The target is a LacI-family transcriptional regulator from Salmonella enterica, a member of a family of DNA-binding proteins that switch genes on and off; the sequence used here may be a single domain of it.

Target sequence: MDLTPTPLDMLVGFSHEKVGQATGEYLLSKGYRRPGLLWTADRRAAQRKQGLCSVLQRHAIHAVPQVDVPLPASLSLGRSGLSQLFDEGTFDVIVCSSDTLAQGAMMEAESRGCASRMI

The binder is a nanobody, a single antibody domain that usually meets its target through three loops, CDR1, CDR2 and CDR3. Residues in both chains are numbered sequentially from the first one shown.

Starting nanobody: EVQLVESGGGLVQAGGSLRLSCVASGITIGGNQMAWYRQPPGNERDWVATIYGRSTSYADSVKGRFTVSRDNAKNTLYLQMNSLEPEDTATYYCWDFDNDIWGQGTLVTVSS

The two are predicted to dock like this:
Amino acid sequence: MDLTPTPLDMLVGFSHEKVGQATGEYLLSKGYRRPGLLWTADRRAAQRKQGLCSVLQRHAIHAVPQVDVPLPASLSLGRSGLSQLFDEGTFDVIVCSSDTLAQGAMMEAESRGCASRMI
Amino acid sequence: EVQLVESGGGLVQAGGSLRLSCVASGITIGGNQMAWYRQPPGNERDWVATIYGRSTSYADSVKGRFTVSRDNAKNTLYLQMNSLEPEDTATYYCWDFDNDIWGQGTLVTVSS
């Protein structure tokens, strides 16, 4: 999803893959090494995932547990998606492709008393 | 004392199979990101396979032939290698990414 608060923030040729790369670089700069992904099935999100995973792979993180959810995103999909993701492993950060998924995931994490971070 | 010890290497004919083991002591490998790397003679270490929780990932060169797994009760990481080729000849290392600990390696030689 593009964030376009003003015309100057939306440039022709904006790369969702580069946004994903920046996200991966940020995670690594903060010391996160155990990411899990909660992701929507749209083209822009897929481009961000590709960028994110390419950075992680360059830093030897080759396996990234993930849950893909159908559109449209919802709080309930965020909750159920996080629950499914926690069945697959333990994480130091959860990366969500949309704010709605992140909100639902945070609700589920809080109900479990989890310390994981959402990005 | 924390260590990873690989075993199961040896000489095998092309088309054969081997199962490598990596036993951890002094740490619990649990759900850690664990990986196998290999170093062919005269080359750099190349990534082979990773396991993290239930998720696995493989280098293109080994997909469909190698399987990484672990047994948490035995604190052991495995690499099942099938349909071995001479190009698989290397020293195989296990790596605990989370703790940045390497094993000492086990040599696999695949003869034609």

The structures described here are computed, and so is every verdict on whether a substitution strengthens, weakens or preserves binding; nothing has been measured. The starting design sits uncertainly: the modelling gives no trustworthy placement of it on the target, so its contacts cannot be listed residue by residue. It serves as the first current lead, and a mutant replaces it only if predicted to bind better.

The first mutant changes aspartate 98 to glutamate, in CDR3. The substitution is predicted to be harmful, and the current lead stays. Both side chains are acidic, but glutamate is longer, so the extra length may be what is unwelcome. With neither version reliably placed, no contact can confirm this.

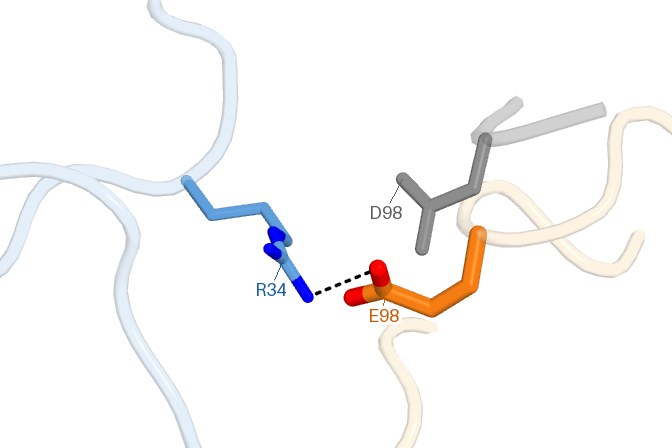
Aspartate 98 to glutamate, near target Arg34; the old side chain is gray, the new one orange and the target's residues blue. Dashes in these pictures mark polar contacts in a single prediction; only those that persist from model to model count as bonds in the text.

In CDR2, the next mutant carries tyrosine 52 to glycine. This too is predicted to be harmful, and the starting design remains the lead. Glycine has no side chain, so the aromatic ring of tyrosine is gone entirely; losing it probably costs the loop a surface it could use. What that ring touches is still unknown, since neither model is dependable.

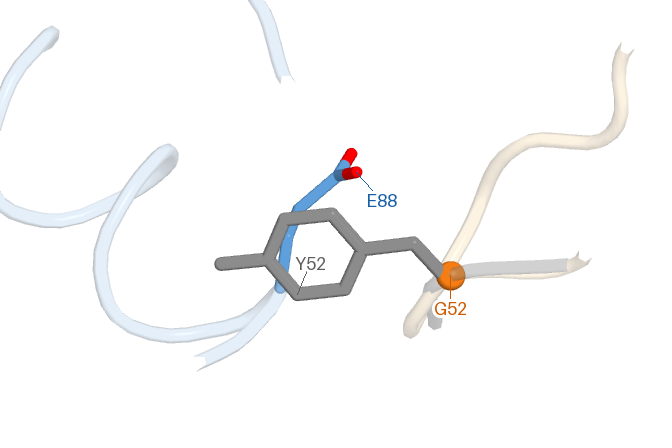
Tyrosine 52 to glycine, with target Glu88 drawn and the old binder laid onto the new pose.

One position along, glycine 53 is changed to arginine. The prediction is again harmful, and the lead is unchanged. The substitution puts a long, positively charged side chain where there was none. Its bulk or its charge may be poorly tolerated, but without a firm pose for either version the two cannot be told apart.

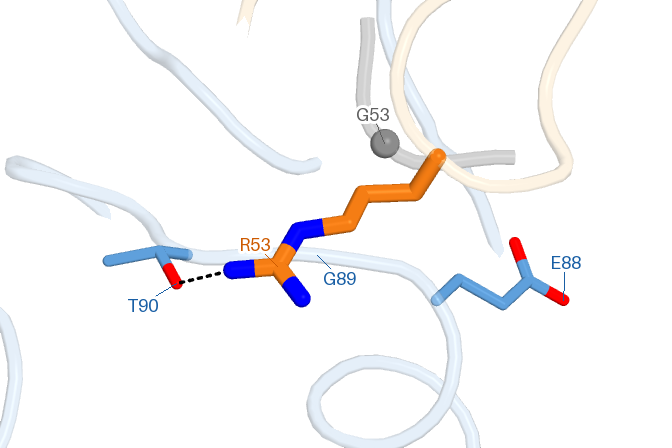
Glycine 53 to arginine, with target Glu88, Gly89 and Thr90.

Position 52 is tried a second time, now as tyrosine 52 to lysine. A harmful effect is predicted, and the mutant is set aside. Lysine is long enough to reach a surface but is charged and has no ring. Like glycine, it gives up the aromatic character of tyrosine, which is a plausible common cause. No reliable contacts exist to test the idea.

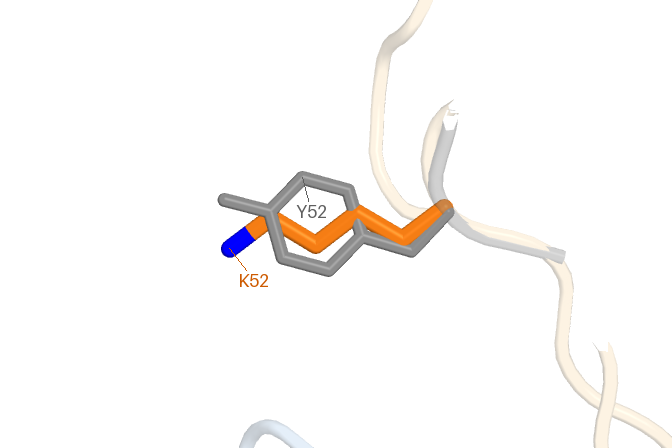
Tyrosine 52 to lysine, with the old binder laid onto the new pose and no target residue close enough to be drawn.

Serine 57 to valine, near the end of CDR2, comes next. It is predicted to be harmful, and the lead stands. Valine replaces a small polar side chain with a slightly larger, purely hydrocarbon one, so the lost hydroxyl may matter. As yet the modelling does not show what that hydroxyl does.

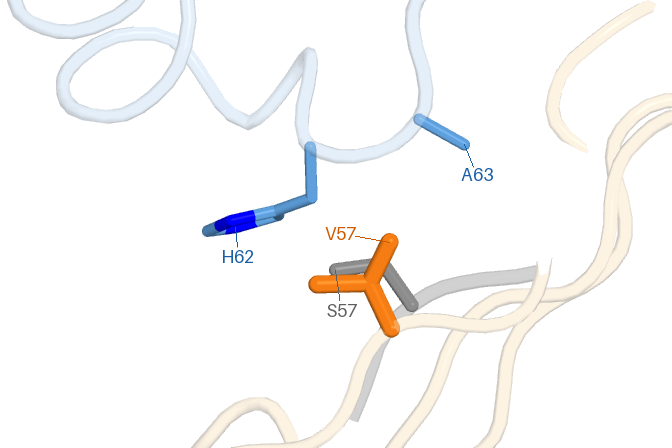
Serine 57 to valine, with target His62 and Ala63.

Another CDR2 mutant takes arginine 54 to methionine. Harm is predicted here as well, and arginine is retained. Methionine is also long and flexible but carries no charge, so the positive charge may be worth having. The interface around residue 54 is not resolved well enough to say which target residue would benefit.

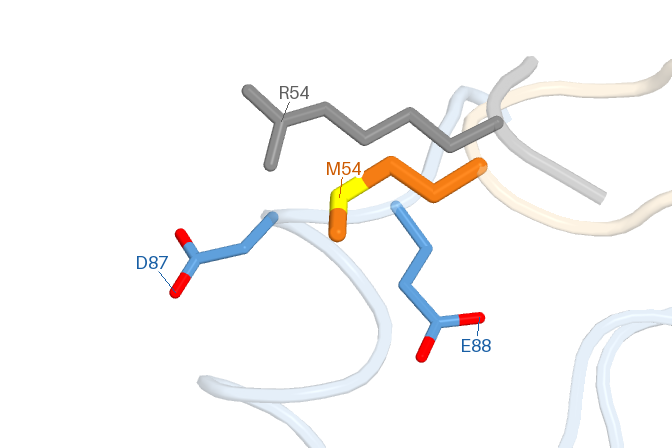
Arginine 54 to methionine, with target Asp87 and Glu88.

In CDR1, glutamine 33 is changed to asparagine. The substitution is predicted to be harmful and is not carried forward. The two side chains end in the same amide group, but asparagine is shorter, so reach is the likely difference. Again, the uncertain poses leave this as an inference from chemistry alone.

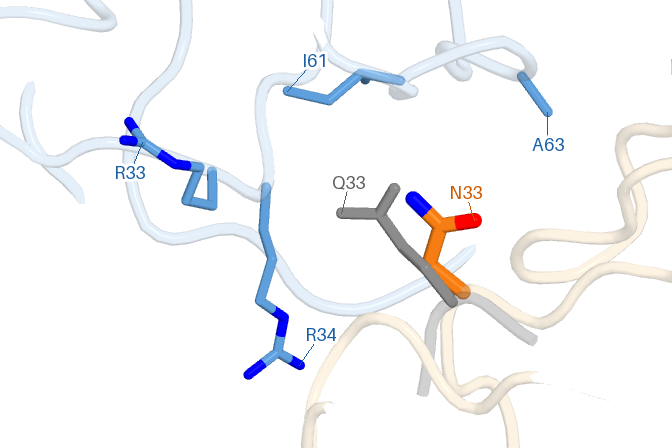
Glutamine 33 to asparagine, with target Arg33, Arg34, Ile61 and Ala63.

The next mutant has tyrosine 52 to phenylalanine. This one is predicted to be helpful, and it becomes the current lead. It also brings a pose the modelling can stand behind: Phe52 lies against the target's Arg34, Ala63, Pro65 and Phe91. Phenylalanine keeps the ring of tyrosine and drops only its hydroxyl, which probably suits a patch that is largely nonpolar. Glycine and lysine, both without a ring, fared worse here.

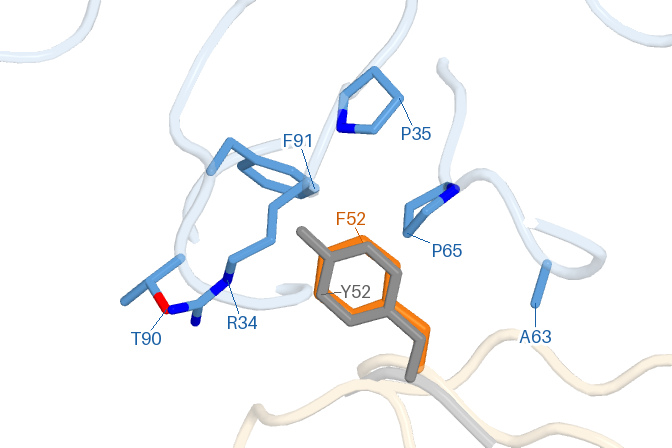
Tyrosine 52 to phenylalanine, with target Arg34, Pro35, Ala63, Pro65, Thr90 and Phe91.

With Phe52 in place, phenylalanine 97 in CDR3 is changed to leucine. The prediction is helpful, and the double mutant is the new current lead. The contacts do not explain it: Phe97 rests against the target's Arg33, Ala60 and Ile61, whereas Leu97 only grazes Ala60. A smaller side chain may relieve crowding, but that is a guess.

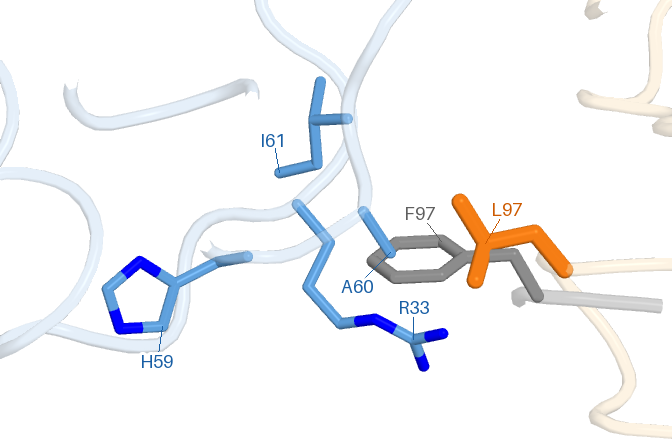
Phenylalanine 97 to leucine, with target Arg33, His59, Ala60 and Ile61.

Serine 55 to glycine returns to CDR2. It is predicted to be severely harmful, and the lead keeps its serine. In the lead, Ser55 sits against the target's Pro65; in the mutant, the whole placement becomes unreliable. Glycine offers no side chain to fill that spot, which is the simplest reading of the loss.

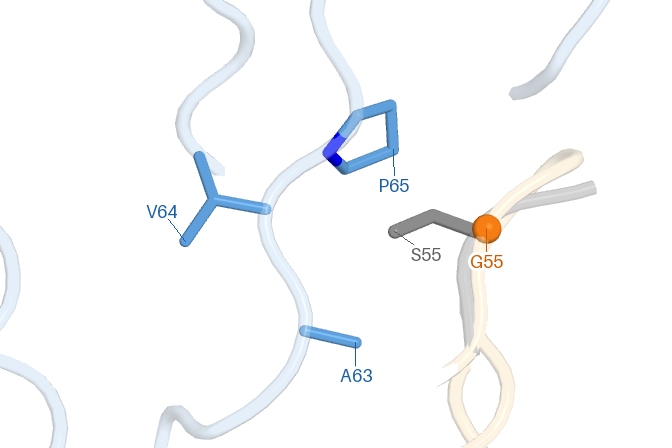
Serine 55 to glycine, with target Ala63, Val64 and Pro65 and the mutant laid onto the earlier pose.

The same serine 55 is then changed to asparagine. This is predicted to be harmless, neither better nor worse, so the lead is not replaced. Asn55 still meets Pro65, and it adds contact with Ala63 and a side-chain hydrogen bond to the backbone of Val64. These extras bring no predicted gain, and the contacts do not say why.

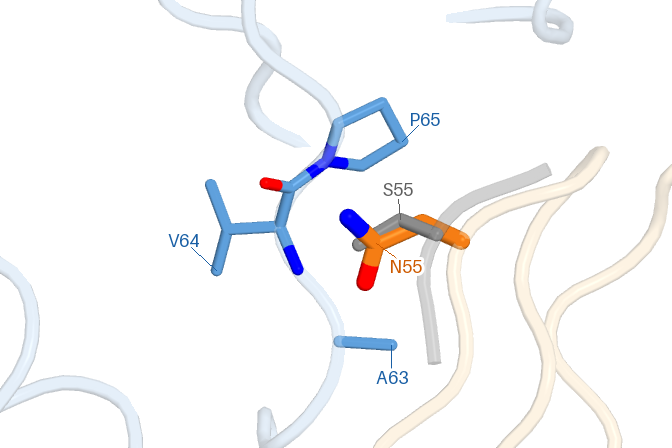
Serine 55 to asparagine, with target Ala63, Val64 and Pro65.

In CDR1, glutamine 33 is changed to isoleucine. The effect is predicted to be severely harmful, and glutamine stays. In the lead, the side chain of Gln33 hydrogen-bonds to the backbone of the target's Arg33. Isoleucine has no polar group to do this, and the confident pose is lost with it. The earlier asparagine keeps the amide but is shorter, so both polarity and reach seem to count.

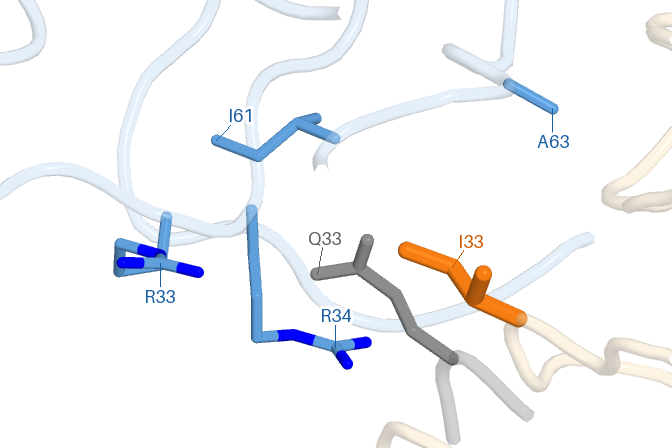
Glutamine 33 to isoleucine, with target Arg33, Arg34, Ile61 and Ala63.

Serine 55 is tested once more, as leucine. The substitution is predicted to be harmless, and the lead stands. Leu55 widens the contact from Pro65 to Ala63 and Val64 as well. Elsewhere, though, Arg54 no longer lies against the target's Glu88, nor Ser57 against His62. The new nonpolar contact may simply be offset by those losses.

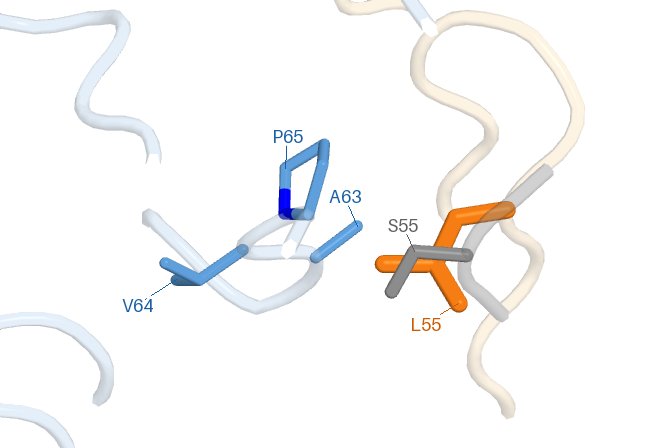
Serine 55 to leucine, with target Ala63, Val64 and Pro65.

Now glycine 53 is changed to leucine, in the middle of CDR2. It is predicted to be strongly helpful, and the mutant becomes the current lead. Gly53 hardly reaches Glu88, while Leu53 settles against Pro65, Glu88, Gly89 and Phe91 of the target. Its nonpolar side chain probably finds good company in Pro65 and Phe91. Contacts appear elsewhere too: the backbone of Gly31 hydrogen-bonds to Arg34, Ser55 reaches Ala63, and Leu97 now sits firmly on Ala60.

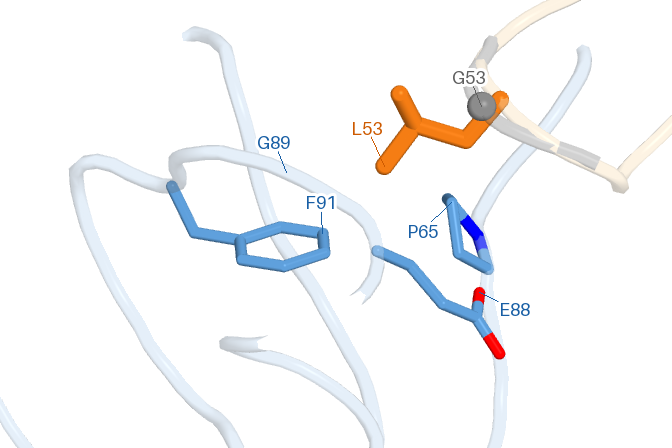
Glycine 53 to leucine, with target Pro65, Glu88, Gly89 and Phe91.

On this lead, serine 57 is changed to leucine. The result is predicted to be severely harmful, and the mutant is dropped. The side chain of Ser57 hydrogen-bonds to the backbone of the target's His62 and also touches His62 and Ala63. Leucine cannot form that bond, and neither could the earlier valine. The loss of the hydroxyl fits both results, and here the dependable pose goes too.

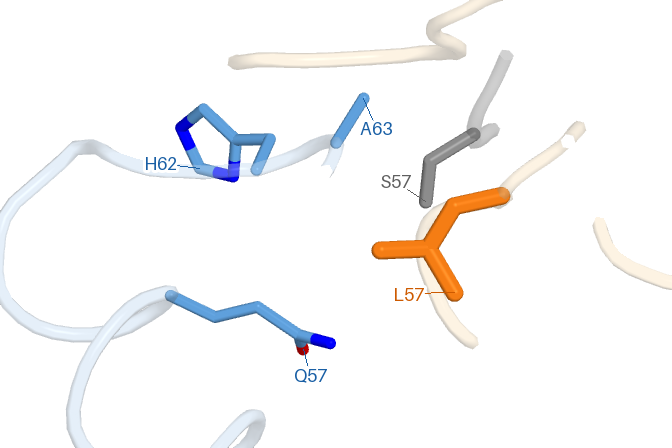
Serine 57 to leucine, with target Gln57, His62 and Ala63.

Threonine 50, at the start of CDR2, is changed to isoleucine. This is predicted to be harmful, and threonine remains. The contacts do not account for it: Thr50 lies against the target's Ala63, and Ile50 keeps that contact while adding one with His62. More nonpolar contact is evidently not always rewarded by the prediction.

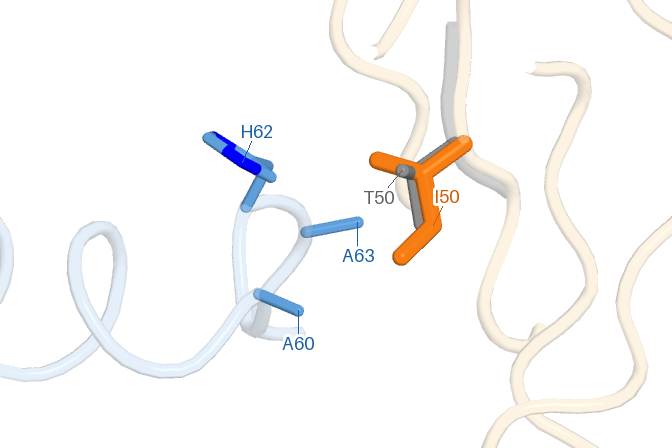
Threonine 50 to isoleucine, with target Ala60, His62 and Ala63.

The same threonine 50 is next changed to arginine. A severely harmful effect is predicted, leaving the lead as it was. Where Thr50 meets the small side chain of Ala63, the mutant has no reliable pose at all. A long, charged side chain is probably too large for a place that a compact one fills.

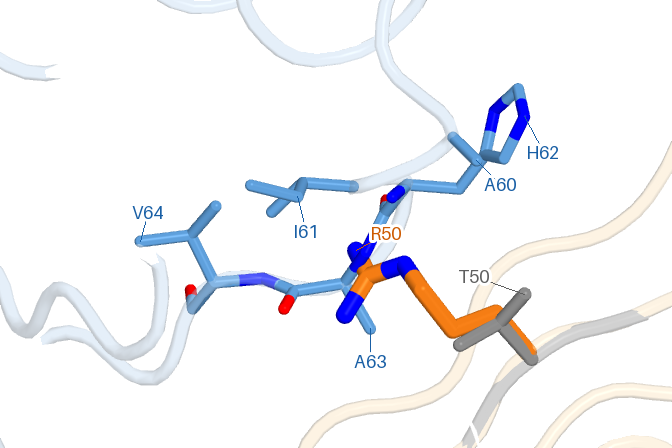
Threonine 50 to arginine, with target Ala60, Ile61, His62, Ala63 and Val64 and the mutant laid onto the earlier pose.

Leucine 53, introduced on the way to this lead, is changed to proline. The substitution is predicted to be severely harmful, and leucine is kept. Leu53's contacts with Pro65, Glu88, Gly89 and Phe91 can no longer be modelled with confidence. Proline is nonpolar too, so greasiness alone is not enough; its smaller, more rigid side chain may be unable to cover the same surface.

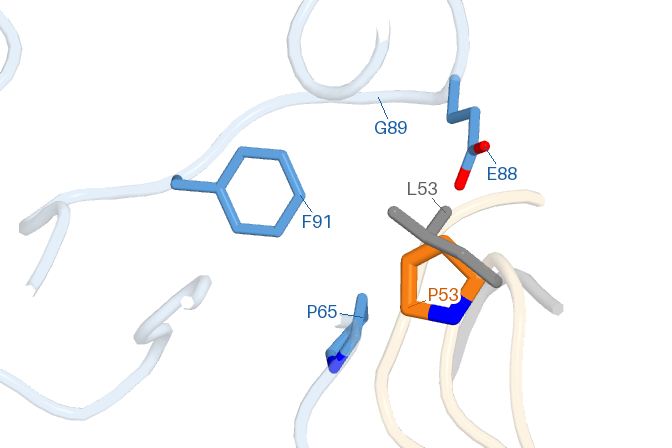
Leucine 53 to proline, with target Pro65, Glu88, Gly89 and Phe91 and the mutant laid onto the earlier pose.

In CDR3, leucine 97 is changed to tryptophan. It is predicted to be severely harmful, and the current lead stands. This happens despite a seemingly richer local interface: Trp97 covers Arg33, Ala60 and Ile61 and hydrogen-bonds through its side chain to the backbone of Ala60, where Leu97 touches Ala60 alone. Meanwhile Asp98 loses its contact with Arg34. The large ring may displace its neighbor, which would fit the preference for leucine over phenylalanine.

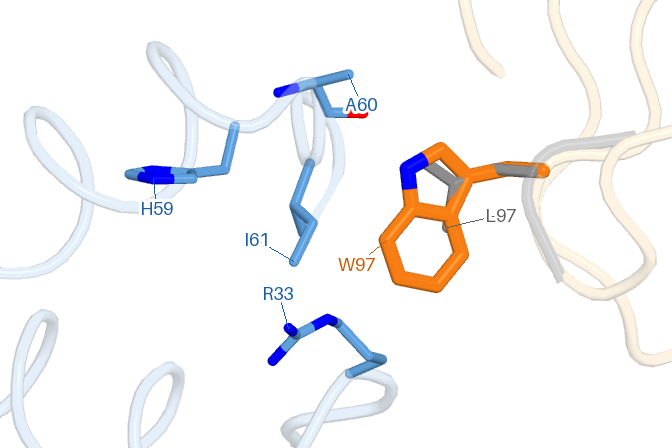
Leucine 97 to tryptophan, with target Arg33, His59, Ala60 and Ile61.

The best design overall is therefore the nanobody carrying phenylalanine 52, leucine 53 and leucine 97, predicted to bind far better than the starting design and modelled with a confident interface.

Best design: EVQLVESGGGLVQAGGSLRLSCVASGITIGGNQMAWYRQPPGNERDWVATIFLRSTSYADSVKGRFTVSRDNAKNTLYLQMNSLEPEDTATYYCWDLDNDIWGQGTLVTVSS

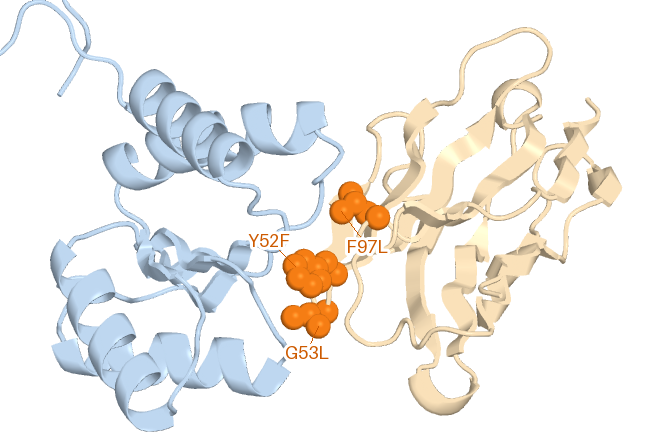
The whole complex of the best design, with the target pale blue, the binder pale orange and the side chains that differ from the start shown as orange spheres.

Taken together, the predictions favor a binder that lays CDR2 along the target's loops from Ala60 to Pro65 and from Glu88 to Phe91, with CDR1 and CDR3 reaching Arg33, Arg34 and Ala60. Position 52 wants an aromatic ring, preferably without a hydroxyl, against Arg34, Ala63, Pro65 and Phe91. Position 53 wants leucine, a nonpolar side chain with some reach; arginine and proline both do worse, although arginine was tried only on the starting design.

Small polar residues matter as well. Position 57 wants serine, whose side chain bonds to the backbone of His62, and hydrocarbon replacements are best avoided. Position 33 wants glutamine, with both its amide and its length, to bond to the backbone of Arg33. Position 50 favors compact threonine beside Ala63, though why isoleucine falls short is unclear. Position 55 needs some side chain near Pro65, but serine, asparagine and leucine are predicted to serve about equally well; only glycine is to be avoided.

In CDR3, position 97 favors leucine over bulkier aromatic residues, even when those make more contacts. Position 98 favors aspartate, which forms a salt bridge with Arg34 in the final model; the longer glutamate did worse, though only on the starting design. Arginine 54 is also better kept than changed to methionine, but its role is less certain, as it has no listed contact in the final interface. Trp47, against His62, and Trp95, against Ala60, complete the modelled surface; neither was varied, so their importance is untested. The broad lesson is to match each side chain to its spot in size and polarity, and not to assume that more contact means better predicted binding.